A minibinder against the selenium metabolism protein YedF

The starting design is a 65-residue minibinder that lays its N-terminal loop along a strand of the bacterial sulfurtransferase-like protein YedF and rests its second helix on the surface alongside. Every structure and every effect on binding described here is computed rather than measured.

Target sequence: MMPDTDTVLLFTHNGLGHGEQALQHKLAGTYLKLLDEHNLLPGAICFYTEGVYLAVEGSPVIETLQSLERKGVPLILCSTCLNYYNIMDKVKVGIVGGMGDILEAQQRAAKVISL

Starting design: SLYINMGNPDKSLERHKELREKDPERFKEYAPVIAWFLKKMLERGKFKRGEPYAKELLKEVKALQ

Co-folded model of the target and the binder:
Amino acid sequence: MMPDTDTVLLFTHNGLGHGEQALQHKLAGTYLKLLDEHNLLPGAICFYTEGVYLAVEGSPVIETLQSLERKGVPLILCSTCLNYYNIMDKVKVGIVGGMGDILEAQQRAAKVISL
Amino acid sequence: SLYINMGNPDKSLERHKELREKDPERFKEYAPVIAWFLKKMLERGKFKRGEPYAKELLKEVKALQ
Repeated sequence: MMPDTDTVLLFTHNGLGHGEQALQHKLAGTYLKLLDEHNLLPGAICFYTEGVYLAVEGSPVIETLQSLERKGVPLILCSTCLNYYNIMDKVKVGIVGGMGDILEAQQRAAKVISL
Repeated sequence: SLYINMGNPDKSLERHKELREKDPERFKEYAPVIAWFLKKMLERGKFKRGEPYAKELLKEVKALQ
């Protein structure tokens, strides 16, 4: 199945949506696993603010994100956010990029889904 | 994990070269995202010294897909 380059996903929280951390992690895991298992591959997944925590040590979704990345989904992590939180050295998956890279991905997308 | 940093494309290219030599099966697994990165950095002219090799590597990784 070819990637859906028209869709960009955005994580702005350390999980899916807003609420208790355990539920946000559970829902992020389910959502990402369904994308992976059904090969519903977005053109990119962008992460800024607290969303970058999904790509670092301790996140429950590292293996699923790695699987998506190996299938060609670029996972773009905000470098400013990683530096602000001092977690650059803890990144386990994804591409370190700038806000310009995230903006370009969003501007080229037909659809952006903020999770 | 694979080192890819759009703010330091020449270092990322060096890591891709190392991965290709030391673990070619893992390099093949990551070929799609490496291709995306190389294409993006070449389009933006971001390599200070690695552009000729990046162009040849991009051809190789596209052929693996």

In the binder's loop, Ile4 and Met6 make backbone hydrogen bonds with target Val96, and both pack against target Ile95. Met6 also reaches the target's Gly97 and Asp101, while binder Asn5 lies against Val96 and binder Ser1 hydrogen-bonds to the backbone of target Lys92. From the binder's helix, Glu29, Tyr30 and Val33 cover the target's Glu69 and Arg70, and Trp36 sits on a hydrophobic patch formed by target Pro74, Ile76 and Ile95. Further along, binder Arg44 forms salt bridges with target Asp101 and Glu104, and binder Lys40 lies near the like charge of target Arg108.

1. N5D/M6E greatly reduces predicted binding relative to the starting design. The variant has no reliable pose, so its contacts cannot be read. Binder Met6 lay on target Ile95 and Gly97, and a glutamate there would bring a charge onto a nonpolar surface next to target Asp101. That is a plausible cause, although the replacement at position 5 may contribute.

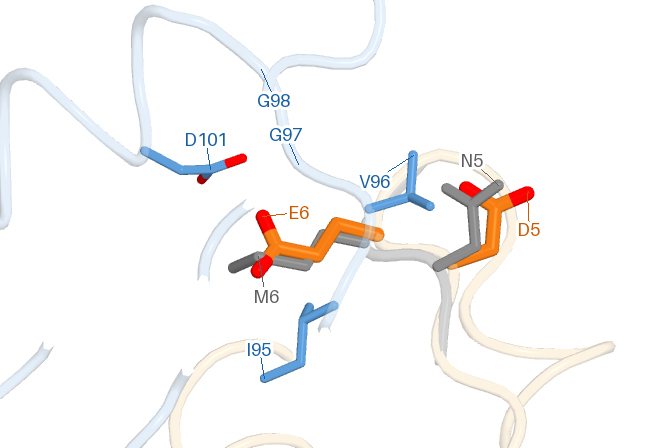
N5D/M6E laid onto the earlier pose near target Ile95, Val96, Gly97 and Asp101, with old side chains gray, new ones orange and target residues blue. The close-ups each come from a single predicted structure, whose polar contacts are dashed; the text counts only contacts that most of the models share.

2. With G7F/V33I, predicted binding is improved, and this becomes the best design so far. Binder Gly7 only grazed target Val96, whereas Phe7 lies against target Ser79, Gly97 and Gly98. Binder Ile33 keeps the valine's contact with target Glu69 and extends to Gly72, Pro74 and Ile95. Binder Tyr30 loses target Glu69 and binder Trp36 loses target Ile76, but the added packing, from either replacement or both, seems to outweigh this.

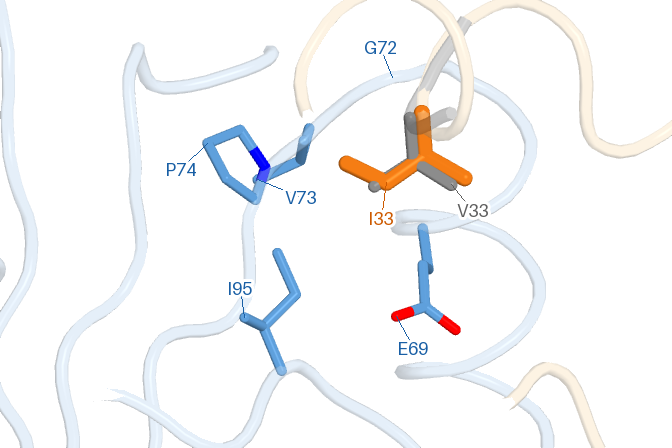
V33I beside target Glu69, Gly72, Pro74 and Ile95.

3. S1N/I33A/R44V is predicted to destabilize the complex severely, and the binder can no longer be placed with confidence. Alanine is probably too short to span the target surface from Glu69 to Ile95 as Ile33 did, and valine cannot make the salt bridges of binder Arg44 to target Asp101 and Glu104. Binder Ser1 was by now hardly touching target Lys92, which makes it the least likely cause.

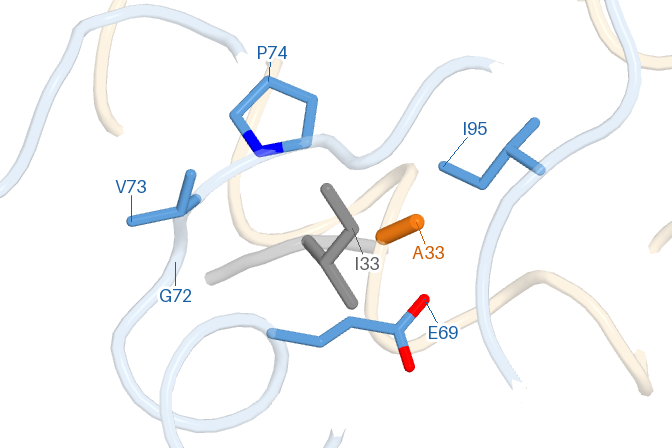
I33A with target Glu69, Gly72, Pro74 and Ile95.

4. N5L/M6E/R44P also brings a large drop in predicted binding, with no dependable pose. Glutamate again displaces the methionine that covered target Ile95 and Gly97. Proline removes the salt bridges of binder Arg44 and, lacking an amide hydrogen, may disturb the helix. Neither effect can be separated from that of the leucine at the position facing target Val96.

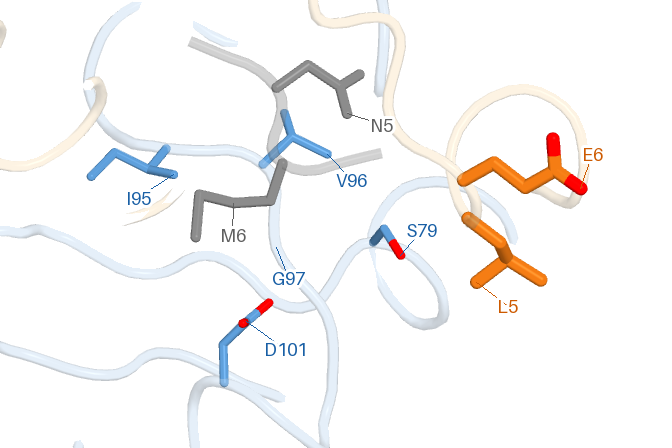
N5L and M6E superimposed on the earlier pose, with target Ile95, Val96, Gly97 and Asp101.

5. For I4W/W36I, predicted binding is sharply reduced. Binder Ile4 and Trp36 both packed against target Ile95, with the tryptophan also covering target Pro74, and swapping them leaves the placement uncertain. The composition is the same, which suggests that this patch cares where the hydrophobic bulk sits.

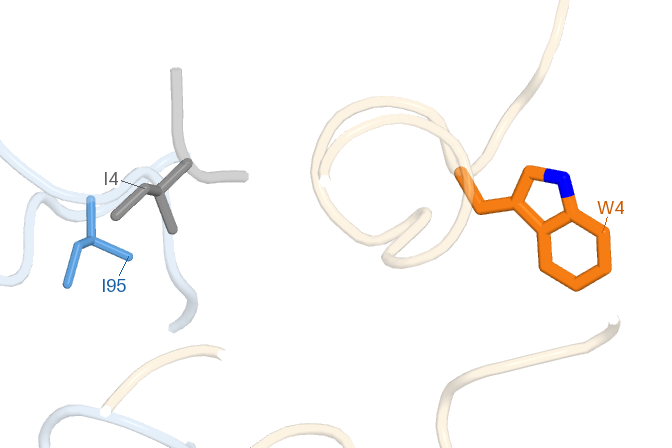
I4W laid onto the earlier pose next to target Ile95.

6. I4W/E29D/W36V is predicted to destabilize the complex greatly, and no convincing pose emerges. Binder Glu29 had only a marginal contact with target Arg70, so suspicion falls on the pattern shared with the previous variant. A tryptophan may crowd the loop where it pairs with target Val96, and a small side chain at binder position 36 may leave target Pro74 and Ile95 poorly covered.

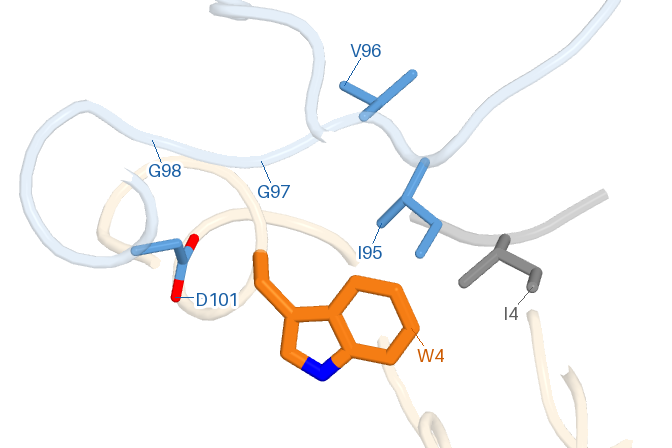
I4W overlaid on the earlier pose, with target Ile95, Val96, Gly97 and Asp101.

7. I4M/F7E/K62E greatly improves predicted binding, and all three replacements are carried forward. Binder Met4 keeps the packing on target Ile95 and the backbone bond to Val96. Glu7 trades the phenylalanine's packing for a hydrogen bond to target Ser79, whose hydroxyl is a natural partner for a carboxylate. Binder Phe37 now reaches Ile95 too, while binder Lys40 loses a salt bridge it had formed with target Glu104. Position 62, in the binder's third helix, makes no lasting contact before or after, so the loop is the likelier source of the gain, though no replacement is tested alone.

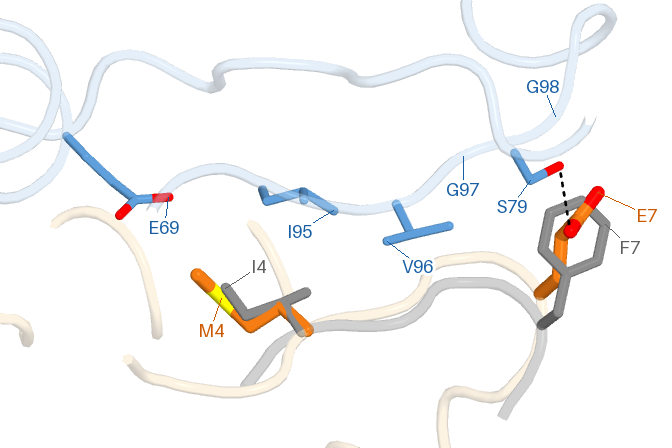
I4M and F7E with target Glu69, Ser79, Ile95 and Val96.

8. H16F/K46T is predicted to stabilize the complex and gives the new best design so far. Neither position, 16 in the binder's first helix or 46 in a loop, holds a steady contact with the target in either form. Elsewhere, binder Met4 gains target Glu69, and binder Lys40 recovers its salt bridge to target Glu104. An indirect effect through the binder's fold is possible, but the contacts do not show how it would arise.

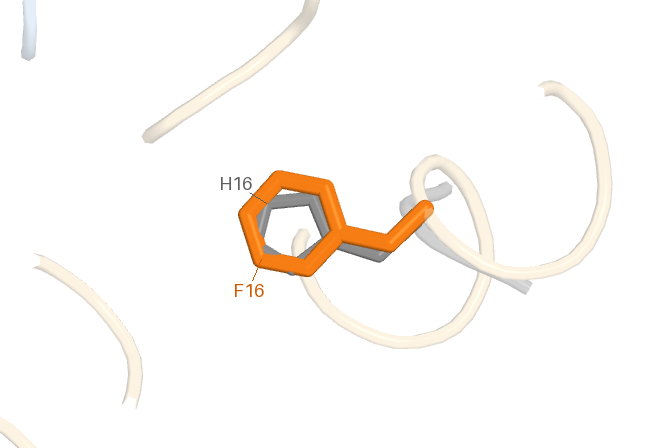
H16F, with no target residue near enough to be drawn.

9. S1A/P32V leaves predicted binding essentially unchanged and is not kept. Binder Ala1 rests on target Lys92, which the serine only brushed. In the second helix, Val32 packs against target Gly72, where the proline skimmed target Arg70, Lys71 and Gly72. These small contacts at the margin appear to add little.

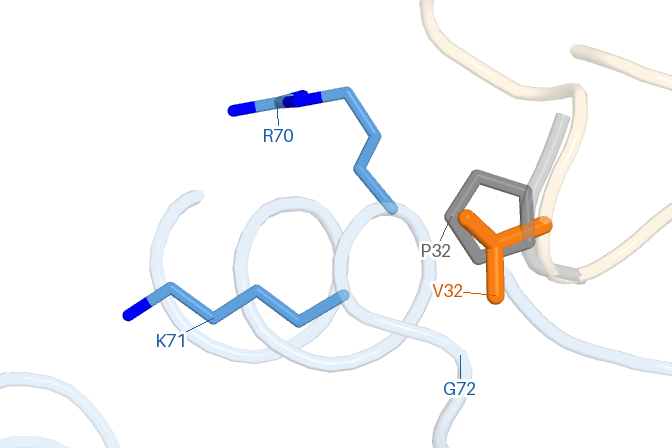
P32V beside target Arg70, Lys71 and Gly72.

10. With M6K/E29Y, predicted binding falls steeply, and the pose becomes unreliable. Binder Glu29 scarcely met target Arg70, whereas Met6 packed on target Ile95, Gly97 and Asp101. One might expect a lysine to pair with Asp101, yet this variant fares poorly, like those with glutamate. The site probably prefers a nonpolar chain, although the tyrosine could share the blame.

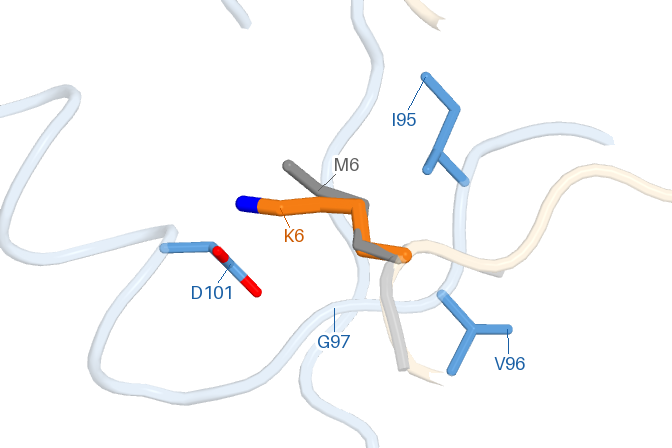
M6K placed on the earlier pose, with target Ile95, Val96, Gly97 and Asp101.

11. N5H/Y30L/I33A strongly reduces predicted binding. Binder His5 still lies on target Val96, and Leu30 contacts target Glu69 where the tyrosine contacted Arg70. Ala33 keeps Glu69 but gives up target Gly72, Pro74 and Ile95, and binder Met4 loses Glu69. New contacts from binder Leu2, Glu29 and Trp36 do not compensate. The lost packing at position 33 is an attractive explanation, and it agrees with variant 3.

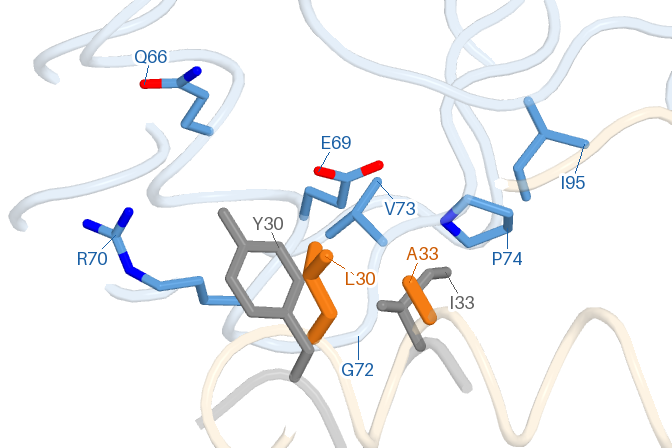
Y30L and I33A with target Glu69, Arg70, Gly72, Pro74 and Ile95.

12. A large destabilization is predicted for M4W/M6R, which cannot be positioned reliably on the target. Both binder methionines packed on target Ile95 while their backbones bonded to Val96. A rigid, bulky ring at position 4 and a charge at position 6 have each appeared in earlier poor variants, and either could upset this close pairing.

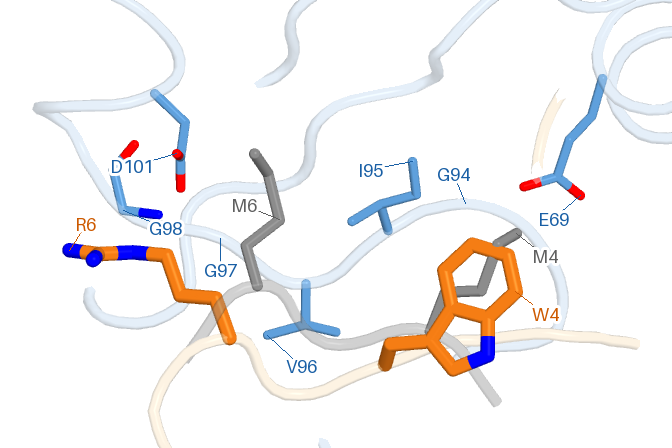
M4W/M6R with target Glu69, Ile95, Val96, Gly97 and Asp101.

13. Y30F/F37I/R44P leaves predicted binding much reduced. Binder Phe30 still meets target Arg70, and Ile37 still meets target Ile95, but Pro44 loses the salt bridges to target Asp101 and Glu104. The loop also suffers: Met4 leaves target Glu69 and Ile95, and Met6 leaves target Gly97. New polar contacts, from binder Ser1 to target Lys92 and binder Glu29 to target Arg70, are not enough. The proline is the leading suspect, through the lost charge or a distorted helix.

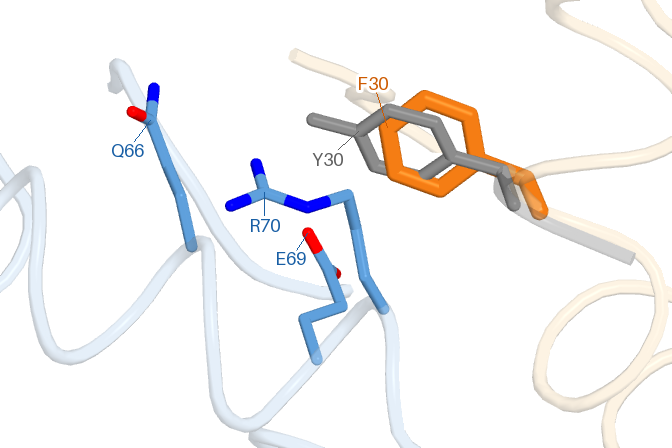
Y30F near target Gln66, Glu69 and Arg70.

14. Y30E/F37G is predicted to weaken the complex greatly. Binder Tyr30 lay on target Arg70 and Phe37 on target Ile95, and neither new residue keeps a steady contact. Binder Ile33 also loses target Gly72. The glutamate forms no salt bridge with Arg70, perhaps because target Glu69 is adjacent, while glycine removes a hydrophobic side chain and tends to loosen a helix.

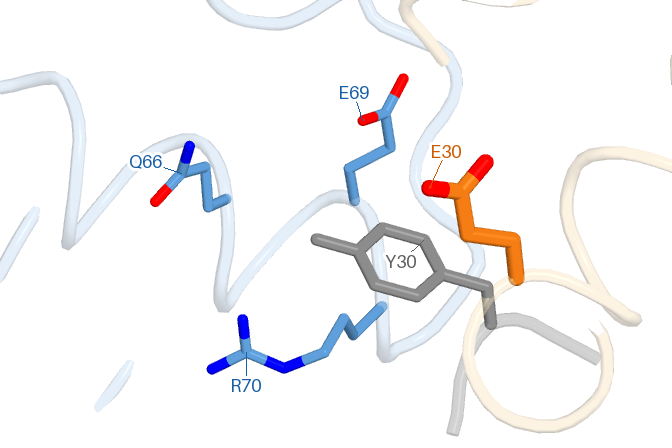
Y30E near target Gln66, Glu69 and Arg70.

15. With M4E/K40E, predicted binding is reduced. Binder Glu4 retains the backbone bond to target Val96 and the packing on Ile95, but puts its charge close to target Glu69. Glu40 forms a salt bridge with target Arg108 in place of the lysine's bridge to target Glu104, and binder Arg44 now lies near Arg108. The new like-charge pairs may cost more than the charge reversal at position 40 returns.

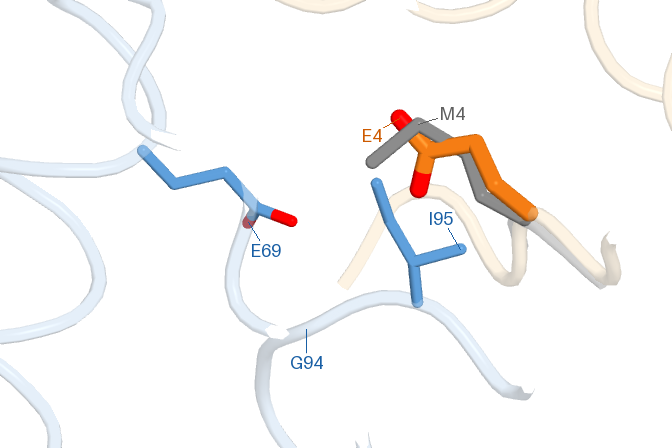
M4E with target Glu69, Gly94 and Ile95.

16. M4P/W36K causes a large loss of predicted binding. Binder Pro4 keeps target Ile95 and the backbone bond to Val96 but no longer reaches Glu69. Lys36 leaves the tryptophan's site on target Pro74 and Ile95 to hydrogen-bond with the backbone of target Gly72. Binder Tyr3 picks up target Val91 and Lys92, but these contacts seem a poor exchange for an aromatic cover over the hydrophobic patch.

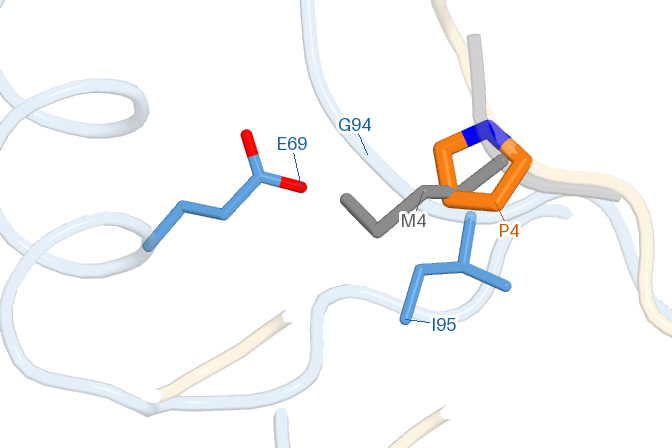
M4P with target Glu69, Gly94 and Ile95.

17. After N5D/E7D, predicted binding is about the same, and the best design so far stands. Binder Asp5 packs on target Val96 as the asparagine did. The shorter Asp7 loses the hydrogen bond to target Ser79 and sits near target Asp101, and the bridge from binder Lys40 to target Glu104 disappears. Neither lost interaction therefore looks essential, unless Asp5 compensates. The tolerance of N5D here also points toward M6E as the trouble in variant 1.

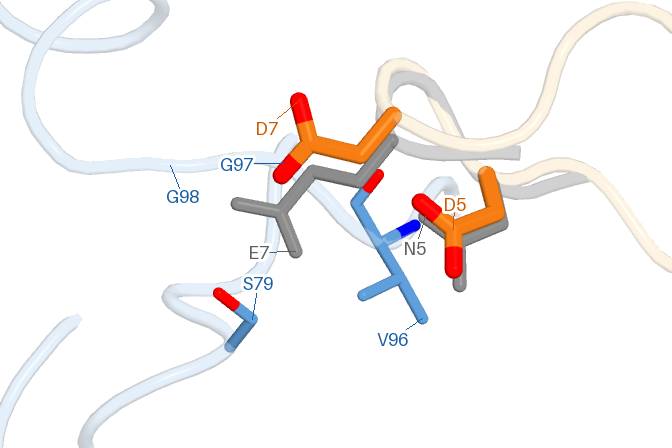
N5D/E7D with target Ser79, Val96, Gly97 and Gly98.

The best design overall is variant 8, which carries I4M/G7E/H16F/V33I/K46T/K62E relative to the start and has greatly improved predicted binding. Its interface is modelled with confidence and also includes a salt bridge from binder Glu43 to target Arg108.

Final design: SLYMNMENPDKSLERFKELREKDPERFKEYAPIIAWFLKKMLERGTFKRGEPYAKELLKEVEALQ

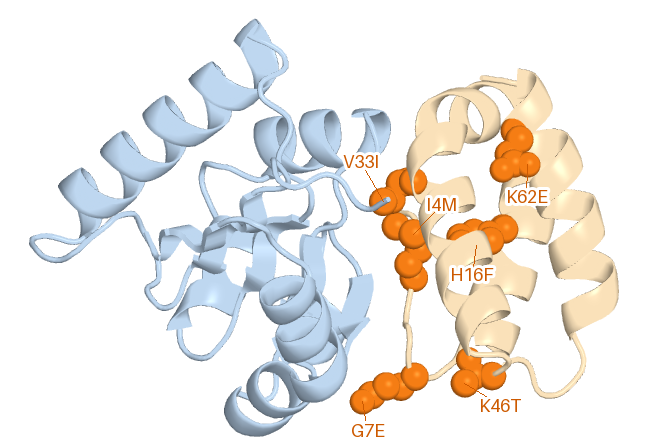
The whole final complex, with the target pale blue, the binder pale orange and the side chains that differ from the start as orange spheres.

The predictions favor a binder that pairs its backbone with target Val96 and surrounds target Ile95 with nonpolar side chains. Because the replacements always come in groups, the preferences of single positions are inferences. In the binder's loop, methionine suits positions 4 and 6, with isoleucine also workable at 4. Position 5 accepts asparagine or aspartate, and position 7 accepts either a glutamate that reaches target Ser79 or an aspartate that does not.

On the binder's helix, the favored arrangement is Ile33 and Trp36 over target Pro74 and Ile95, Phe37 against Ile95, and Tyr30 on target Arg70, with Arg44 bridging to target Asp101 and Glu104. Extra contacts from binder positions 1 and 32 appear to offer little. The changes to avoid in the binder, as far as the predictions go, are a charge of either sign at position 6, tryptophan, proline or glutamate at 4, small or charged side chains in place of the packing residues at 30, 33, 36 and 37, and loss of the arginine at 44.